# Mutating a nanobody against a TrmB N-terminal domain-containing protein

The target was a transcription regulator TrmB N-terminal domain-containing protein from the TACK group, possibly a single domain of it. All structures and changes in binding were computed, not measured.

Target sequence: MAKAANIKRKIQEEELLQILKEKGPLTRTELMEITGVPRTTLYDKLVKLILKGKVRKVPVKGNGRGRPKVYYEVVS

Starting nanobody: QVKLQESGGGLVQPGGSLRLSCASSVPLSSLSRLGWYRQAPGKQRELVAGISRRGYTNYADSVKGRFTISRDDAKNTVFLQMNSLTTEDTAVYYCNALLISGGYAEDYWGQGTQVTVSS

Co-folded model of the target and the binder:
């Protein structure tokens, strides 16, 4: 029996970057649907790609009340 | 500043076809995503088909295999070819464009074109 038998689904930063290159720009919800990766794990990977300058976070301008919708896209 | 104008809607019999067009006031290459949405009476607006700047397409499951999105950058026009139409496809169809500029995204919508599938 393996201690890591329930290793969480992981996504490599490069895999996530490739998805954004092919299908982007995408919201976090859309990325969750495509990848099956938990929201917090996905966010952590997106932050790393943003800090590396490979992805940018793009909010939708003034879309009424509530939290603005946000897209992620490749910086190329 | 992006103006979108749909055309090609109308009345069609079940099993028929229609081609929708969406003319853009700006080059399509300047837009980040293009797509078609639809809204039937009493239902929420839903994505029908999208096309990325890089040419990748995606479709709602209900239209996959029957509808084809395409773009003609020389004409600044996005198309939706709709085949094998059923009454379930009756809706107002909206062209949508996403522009990302200056750190912000903006959605632009056309006025919509009615598609009615009825015998």
């Amino acid at each position: 029996m393996a201690k890591a038998a329930n290793i969480k689904r992981k996504i490599q930063e490069e895999e996530l970057l490739q998805i954004l290159k092919e299908k982007g720009p995408l919201t976090r919800t859309e990325l969750m649907e495509i990848t099956g990766v938990p929201r917090t794990t996905l966010y952590d990977k997106l932050v790393k790609l943003i800090l590396k300058g490979k992805v940018r976070k793009v909010p939708v301008k003034g879309n009424g009340r509530g939290r603005p919708k946000v897209y992620y896209e490749v910086v190329s | 500043q992006v103006k979108l104008q749909e055309s090609g809607g109308g009345l069609v019999q079940p099993g028929g076809s229609l081609r929708l067009s969406c003319a853009s006031s700006v080059p399509l290459s300047s837009l980040s995503r293009l797509g078609w949405y639809r809204q039937a009476p009493g239902k929420q607006r839903e994505l029908v088909a999208g096309i990325s700047r890089r040419g990748y397409t995606n479709y709602a499951d209900s239209v996959k295999g029957r509808f084809t999105i395409s773009r003609d950058d020389a004409k600044n026009t996005v198309f939706l070819q709709m085949n094998s139409l059923t009454t379930e496809d009756t809706a107002v169809y909206y062209c949508n464009a996403l522009l990302i500029s200056g750190g912000y995204a903006e959605d632009y919508w056309g006025q919509g074109t009615q598609v009615t599938v009825s015998s």

Numbering runs sequentially along each chain rather than following an antibody scheme.

The starting binder touched the target through all three CDRs. In CDR1, S32 and R33 lay against target P25, with R33 also forming a salt bridge to target E30. In CDR2, Y56 rested on target E22. CDR3 spread over target P25, Y71 and the stretch from V58 to K61, where binder A105 made backbone-to-backbone hydrogen bonds. This design was the first running best.

## 1. I100L

Binder I100, in CDR3, lay against target P25 and V58. Judged against the running best, the I100L mutant's predicted hold was neither firmer nor looser. Leucine kept P25 and traded V58 for target E73, while binder E106 lost touch with target K61. The two similarly sized hydrophobic side chains seemed interchangeable, and isoleucine stayed.

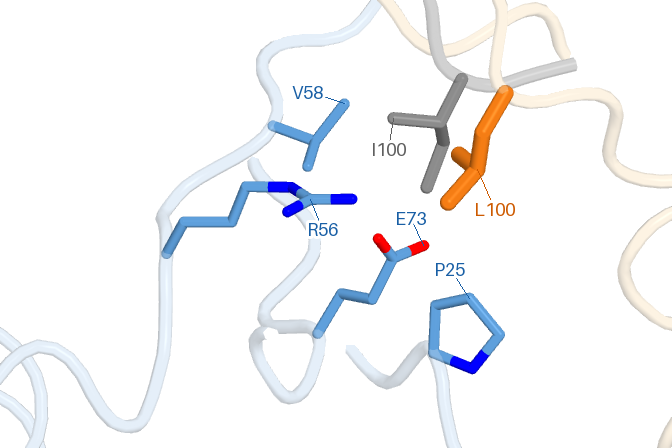
I100L beside target P25, R56, V58 and E73, with the old side chain gray, the new one orange and target residues blue. Throughout, dashed lines are the polar contacts of just the one model drawn; the text goes by what most predictions agree on, which may be fewer bonds.

## 2. D107E

Binder D107, in CDR3, only grazed target V60 and Y71. The binder carrying D107E showed a large gain in predicted affinity. Glutamate settled against target V60, K69 and Y71, forming a salt bridge with K69 and a hydrogen bond with Y71. One extra methylene probably brought the same charge within reach of both partners. This mutant became the running best.

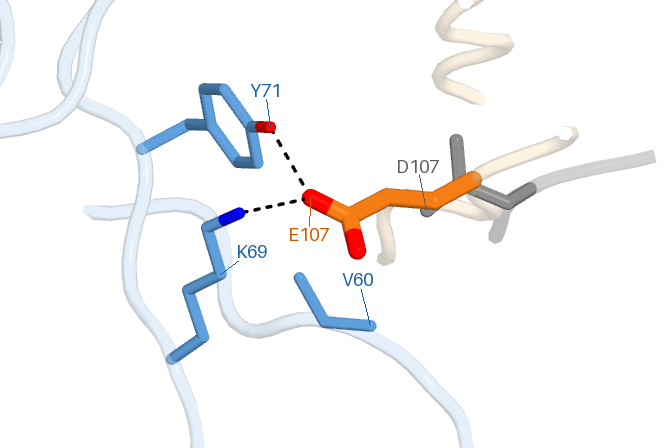
D107E with target V60, K69 and Y71.

## 3. Y104D

Binder Y104, in CDR3, rested on target P59 and K61. The computed verdict on Y104D was a loss. Aspartate touched only K61 and formed no salt bridge with it, so an opposite charge apparently could not replace the ring's broad contact. Tyrosine was retained.

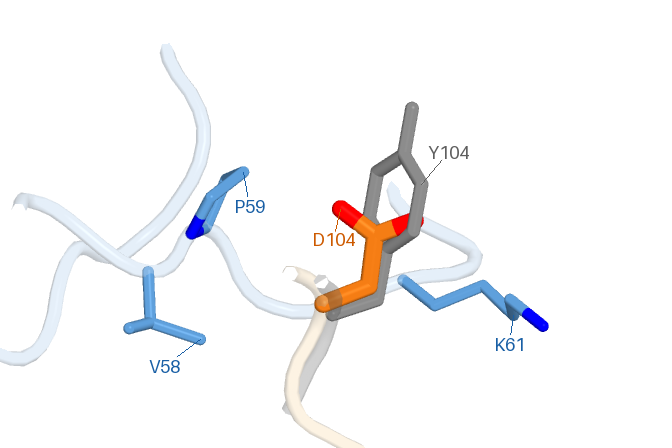
Y104D with target V58, P59 and K61.

## 4. L98G

Binder L98, in CDR3, contacted target P25 and Y71. Modelled binding of L98G came out level with the running best. Glycine scarcely reached Y71, but binder R33 and I100 both gained contact with that ring, perhaps compensating for the missing side chain. The mutation was not kept.

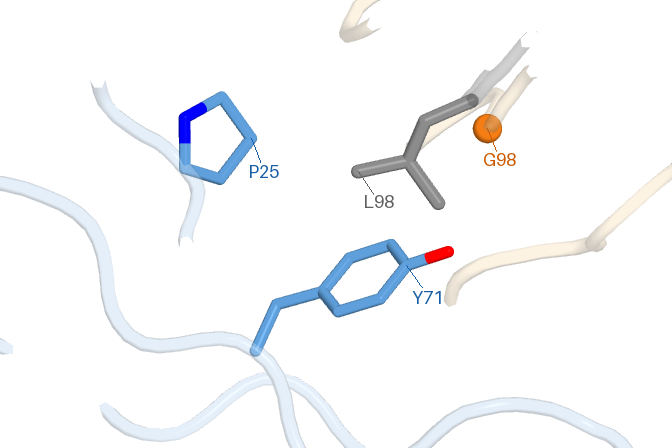
L98G with target P25 and Y71.

## 5. Y56R

Binder Y56, in CDR2, leaned on target E22. The Y56R mutant's predicted grip was about as firm as that of the running best. Arginine preserved the contact and added a salt bridge to E22. The cost of taking water away from the charges, or of losing the ring, may have cancelled the benefit. Tyrosine stayed.

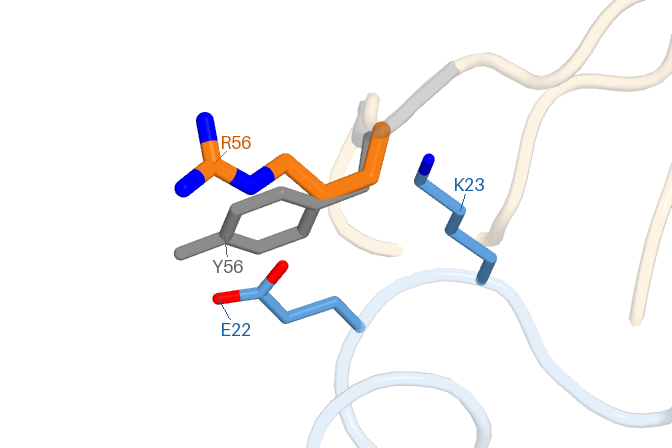
Y56R with target E22 and K23.

## 6. Y104A

Y104A removed the binder ring that lay over target P59 and K61. Compared with the running best, the mutant lost predicted affinity. Alanine merely brushed target V58, P59 and K61, and binder R33 lost its hydrogen bond to the target P25 backbone. A methyl group was probably too small to cover this surface, and the mutation was dropped.

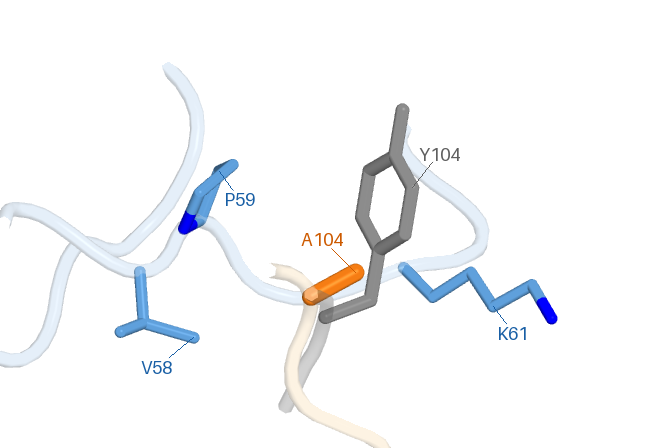
Y104A with target V58, P59 and K61.

## 7. Y104R

Binder Y104, still against target P59 and K61, was next changed to arginine. The predicted verdict was a loss. Arginine touched both residues, so the contacts alone did not explain it. A flexible, positive side chain beside a lysine may have been a poor substitute for an aromatic face. Y104 remained.

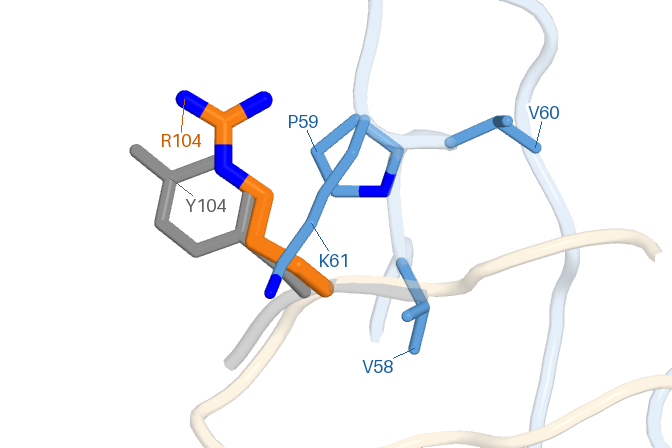
Y104R with target V58, P59, V60 and K61.

## 8. L98I

L98I replaced the binder leucine touching target P25 and Y71 with its isomer. The computed result was a gain over the running best. Isoleucine contacted only Y71, which left the improvement unexplained by contacts. Since glycine had matched leucine, local shape may have mattered more than bulk, with beta branching perhaps steadying CDR3. L98I joined D107E in the running best.

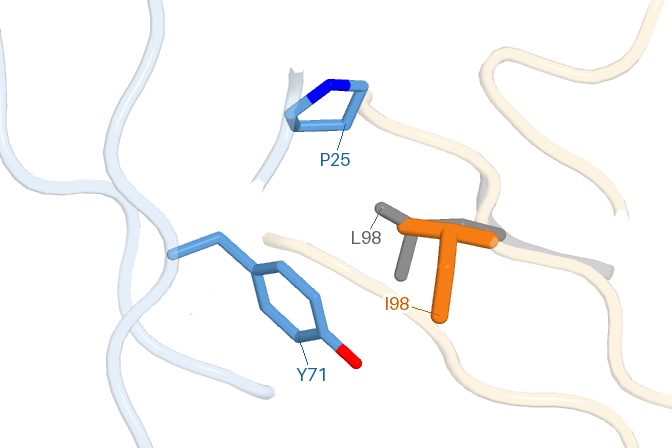
L98I with target P25 and Y71.

## 9. Y104W

Y104W put a larger ring in place of the binder tyrosine on target P59 and K61. The mutant's predicted hold was essentially unchanged. Tryptophan kept both contacts and added target V60. As the only replacement here to match tyrosine, it suggested that an aromatic face mattered and extra area did not. Tyrosine was kept.

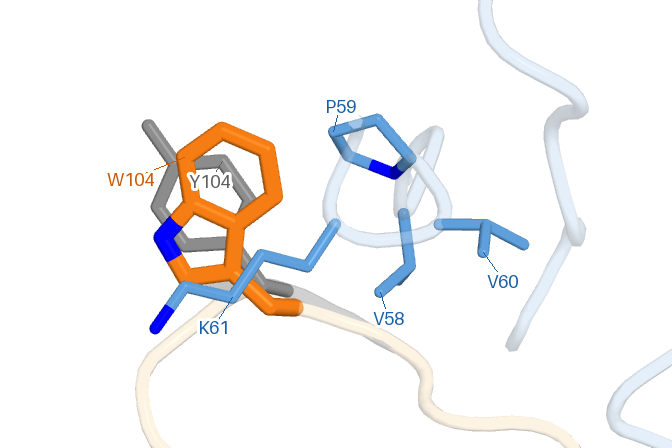
Y104W with target V58, P59, V60 and K61.

## 10. R33W

Binder R33, in CDR1, touched target P25 and L26, hydrogen-bonded to the P25 backbone and formed a salt bridge with target E30. The binder carrying R33W showed a large loss of predicted affinity. Tryptophan retained only the packing against P25. Binder Y37, in the framework, also lost its hydrogen bond to E30, and binder S52 came away from target E22 and K23. The bulky, neutral ring probably disrupted a wider polar network and was discarded.

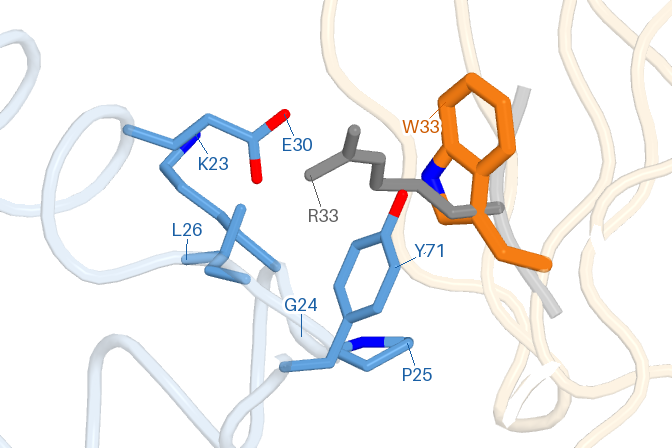
R33W with target K23, G24, P25, L26, E30 and Y71.

## 11. R33D

R33D reversed the charge of the binder residue that paired with target E30 and lay along P25 and L26. The computed verdict was a heavy loss. No reliable binding pose emerged, so new contacts could not be assigned. Aspartate would probably fall short of arginine's partners and repel E30. R33 stayed.

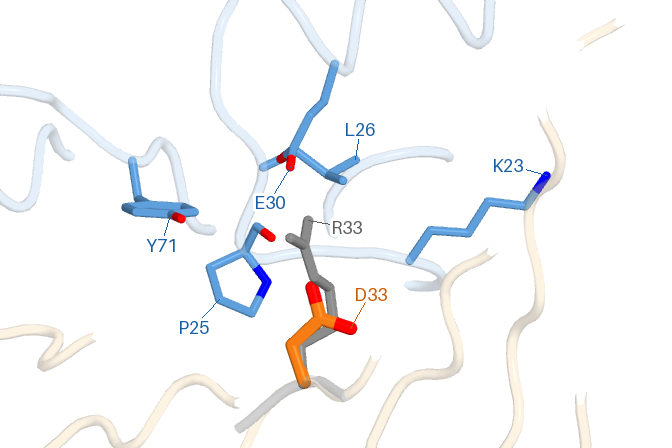
R33D laid onto the earlier design's pose, with target K23, P25, L26, E30 and Y71.

## 12. E107W

Binder E107 lay against target V60, with a salt bridge to K69 and a hydrogen bond to Y71. Modelled binding of E107W fell far below the running best. Tryptophan touched only V60. Contacts shifted elsewhere too: binder E106 gained target K61, for example, while binder Y37 lost its bond to target E30. Taken with the aspartate result, this suggested a need for both negative charge and reach. Glutamate was retained.

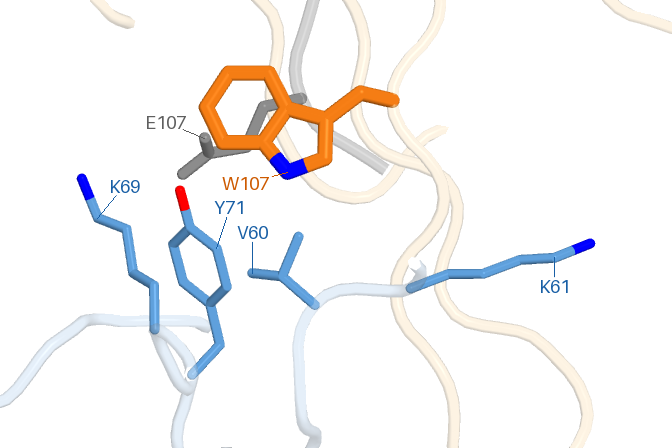
E107W with target V60, K61, K69 and Y71.

## 13. I98K

Binder I98 sat against target Y71. The I98K mutant's predicted hold was far looser than that of the running best, and the complex could not be placed with confidence. A position that had accepted glycine, leucine and isoleucine probably could not accommodate a long, charged side chain. Isoleucine remained.

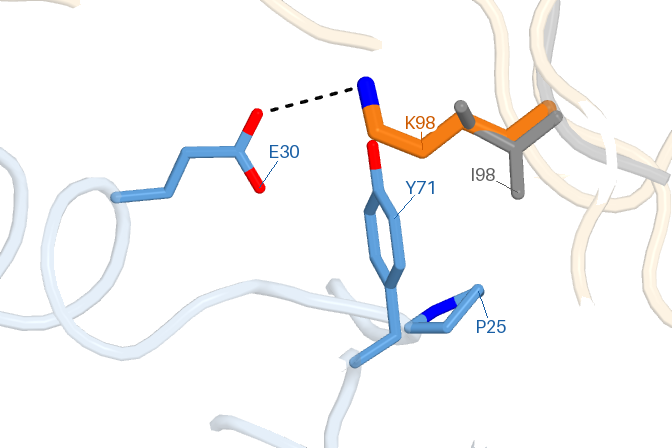
I98K with target P25, E30 and Y71.

## 14. I100N

Binder I100 now contacted target P25, V58 and E73. The binder carrying I100N showed a steep drop in predicted affinity. Asparagine hydrogen-bonded to E73 but gave up the packing. Since leucine had been tolerated, hydrophobic cover seemed worth more here than a polar bond. The mutation was dropped.

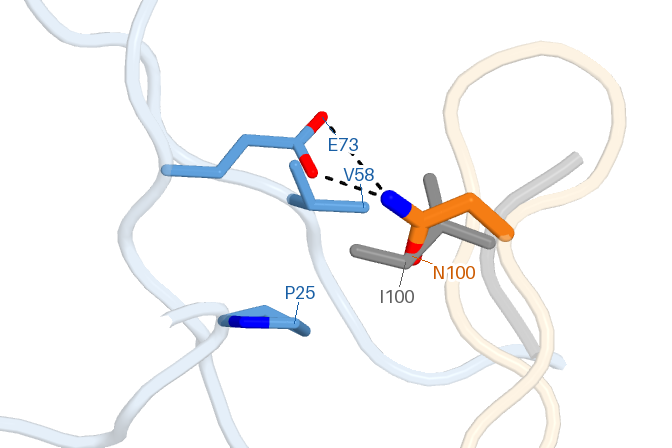
I100N with target P25, V58 and E73.

## 15. A105V

Binder A105, in CDR3, made backbone hydrogen bonds with target P59 and K61 and nestled against V60 and Y71. The computed verdict on A105V was a loss. Valine preserved all of this and added packing on target V58 and P59, while binder I98 picked up target P25. The added contacts did not account for the loss, though a branched side chain may have crowded the paired backbones. Alanine stayed.

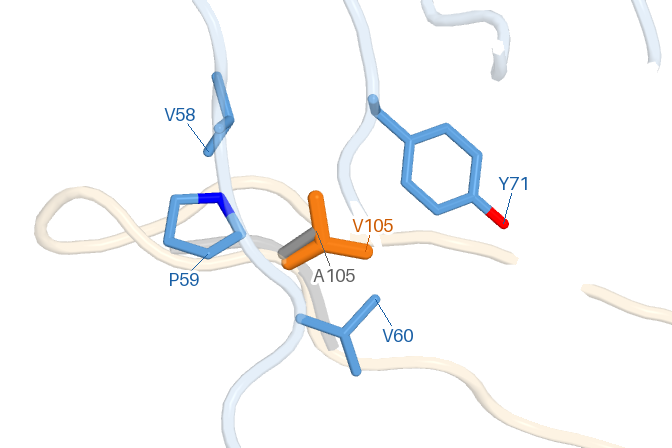
A105V with target V58, P59, V60 and Y71.

## 16. A105T

A105T placed threonine where the binder alanine paired with target P59 and K61 and touched V60 and Y71. The predicted result was a large loss. Threonine kept those interactions and added a hydrogen bond to the target V58 backbone. It may have shared valine's crowding and paid further for bringing a hydroxyl into nonpolar surroundings. It was not kept.

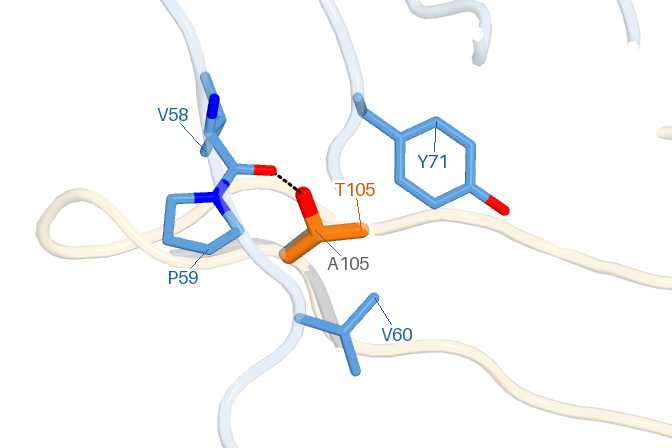
A105T with target V58, P59, V60 and Y71.

## 17. S52K

Binder S52, in CDR2, hydrogen-bonded to the target E22 backbone and touched K23. The S52K mutant's predicted hold was looser. Lysine bonded instead to the backbone of target K21 and G24 and lay against K23 and G24, while binder R33 lost target L26. A long, positive side chain may have fitted poorly beside these target lysines. Serine remained.

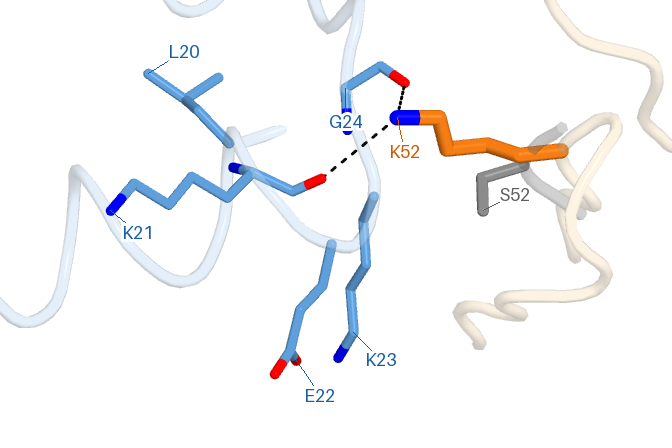
S52K with target L20, K21, E22, K23 and G24.

## 18. N58F

Binder N58, in CDR2, touched target K23 and I34. The binder carrying N58F showed a gain in predicted affinity. Phenylalanine kept both contacts and reached target L26, which binder R33 no longer touched. Binder R54 also gained a hydrogen bond to the target K21 backbone. The ring probably suited the nonpolar patch of L26, I34 and the K23 stem better than an amide did. N58F was carried forward.

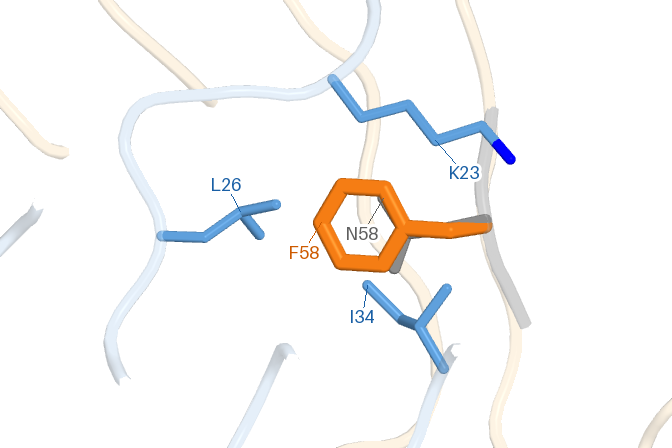
N58F with target K23, L26 and I34.

## The final design

The best design combined N58F, L98I and D107E. It had a confidently modelled interface and was predicted to bind far better than the start.

Final nanobody: QVKLQESGGGLVQPGGSLRLSCASSVPLSSLSRLGWYRQAPGKQRELVAGISRRGYTFYADSVKGRFTISRDDAKNTVFLQMNSLTTEDTAVYYCNAILISGGYAEEYWGQGTQVTVSS

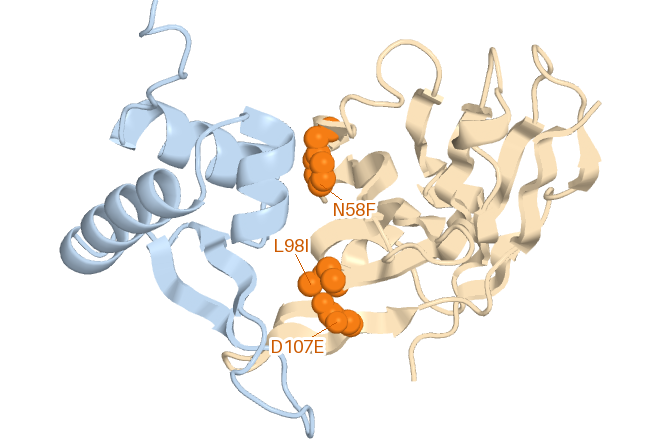
The final complex, with the target pale blue, the binder pale orange and the side chains that differ from the start as orange spheres.

## What this target wants from a binder

The predictions favored two charged anchors on the binder: arginine at 33 for target E30 and the P25 backbone, and glutamate at 107, long enough to reach target K69 and Y71. Around them, they favored hydrophobic cover from isoleucine at 98 against target Y71, isoleucine or leucine at 100 over P25, an aromatic ring at 104 over P59 and K61, and phenylalanine at 58 against L26 and I34. Small residues did best at binder 105, where alanine allowed close backbone pairing, and at 52, where serine bonded to the target E22 backbone. Binder 56 accepted tyrosine or arginine.

The predictions argued against replacing either anchor with tryptophan, reversing the charge at 33, putting lysine at 98 or 52, making 100 polar, removing the ring at 104 or branching the side chain at 105. An added hydrogen bond or salt bridge did not by itself improve predicted binding, which appeared to benefit only when the whole side chain suited its surroundings.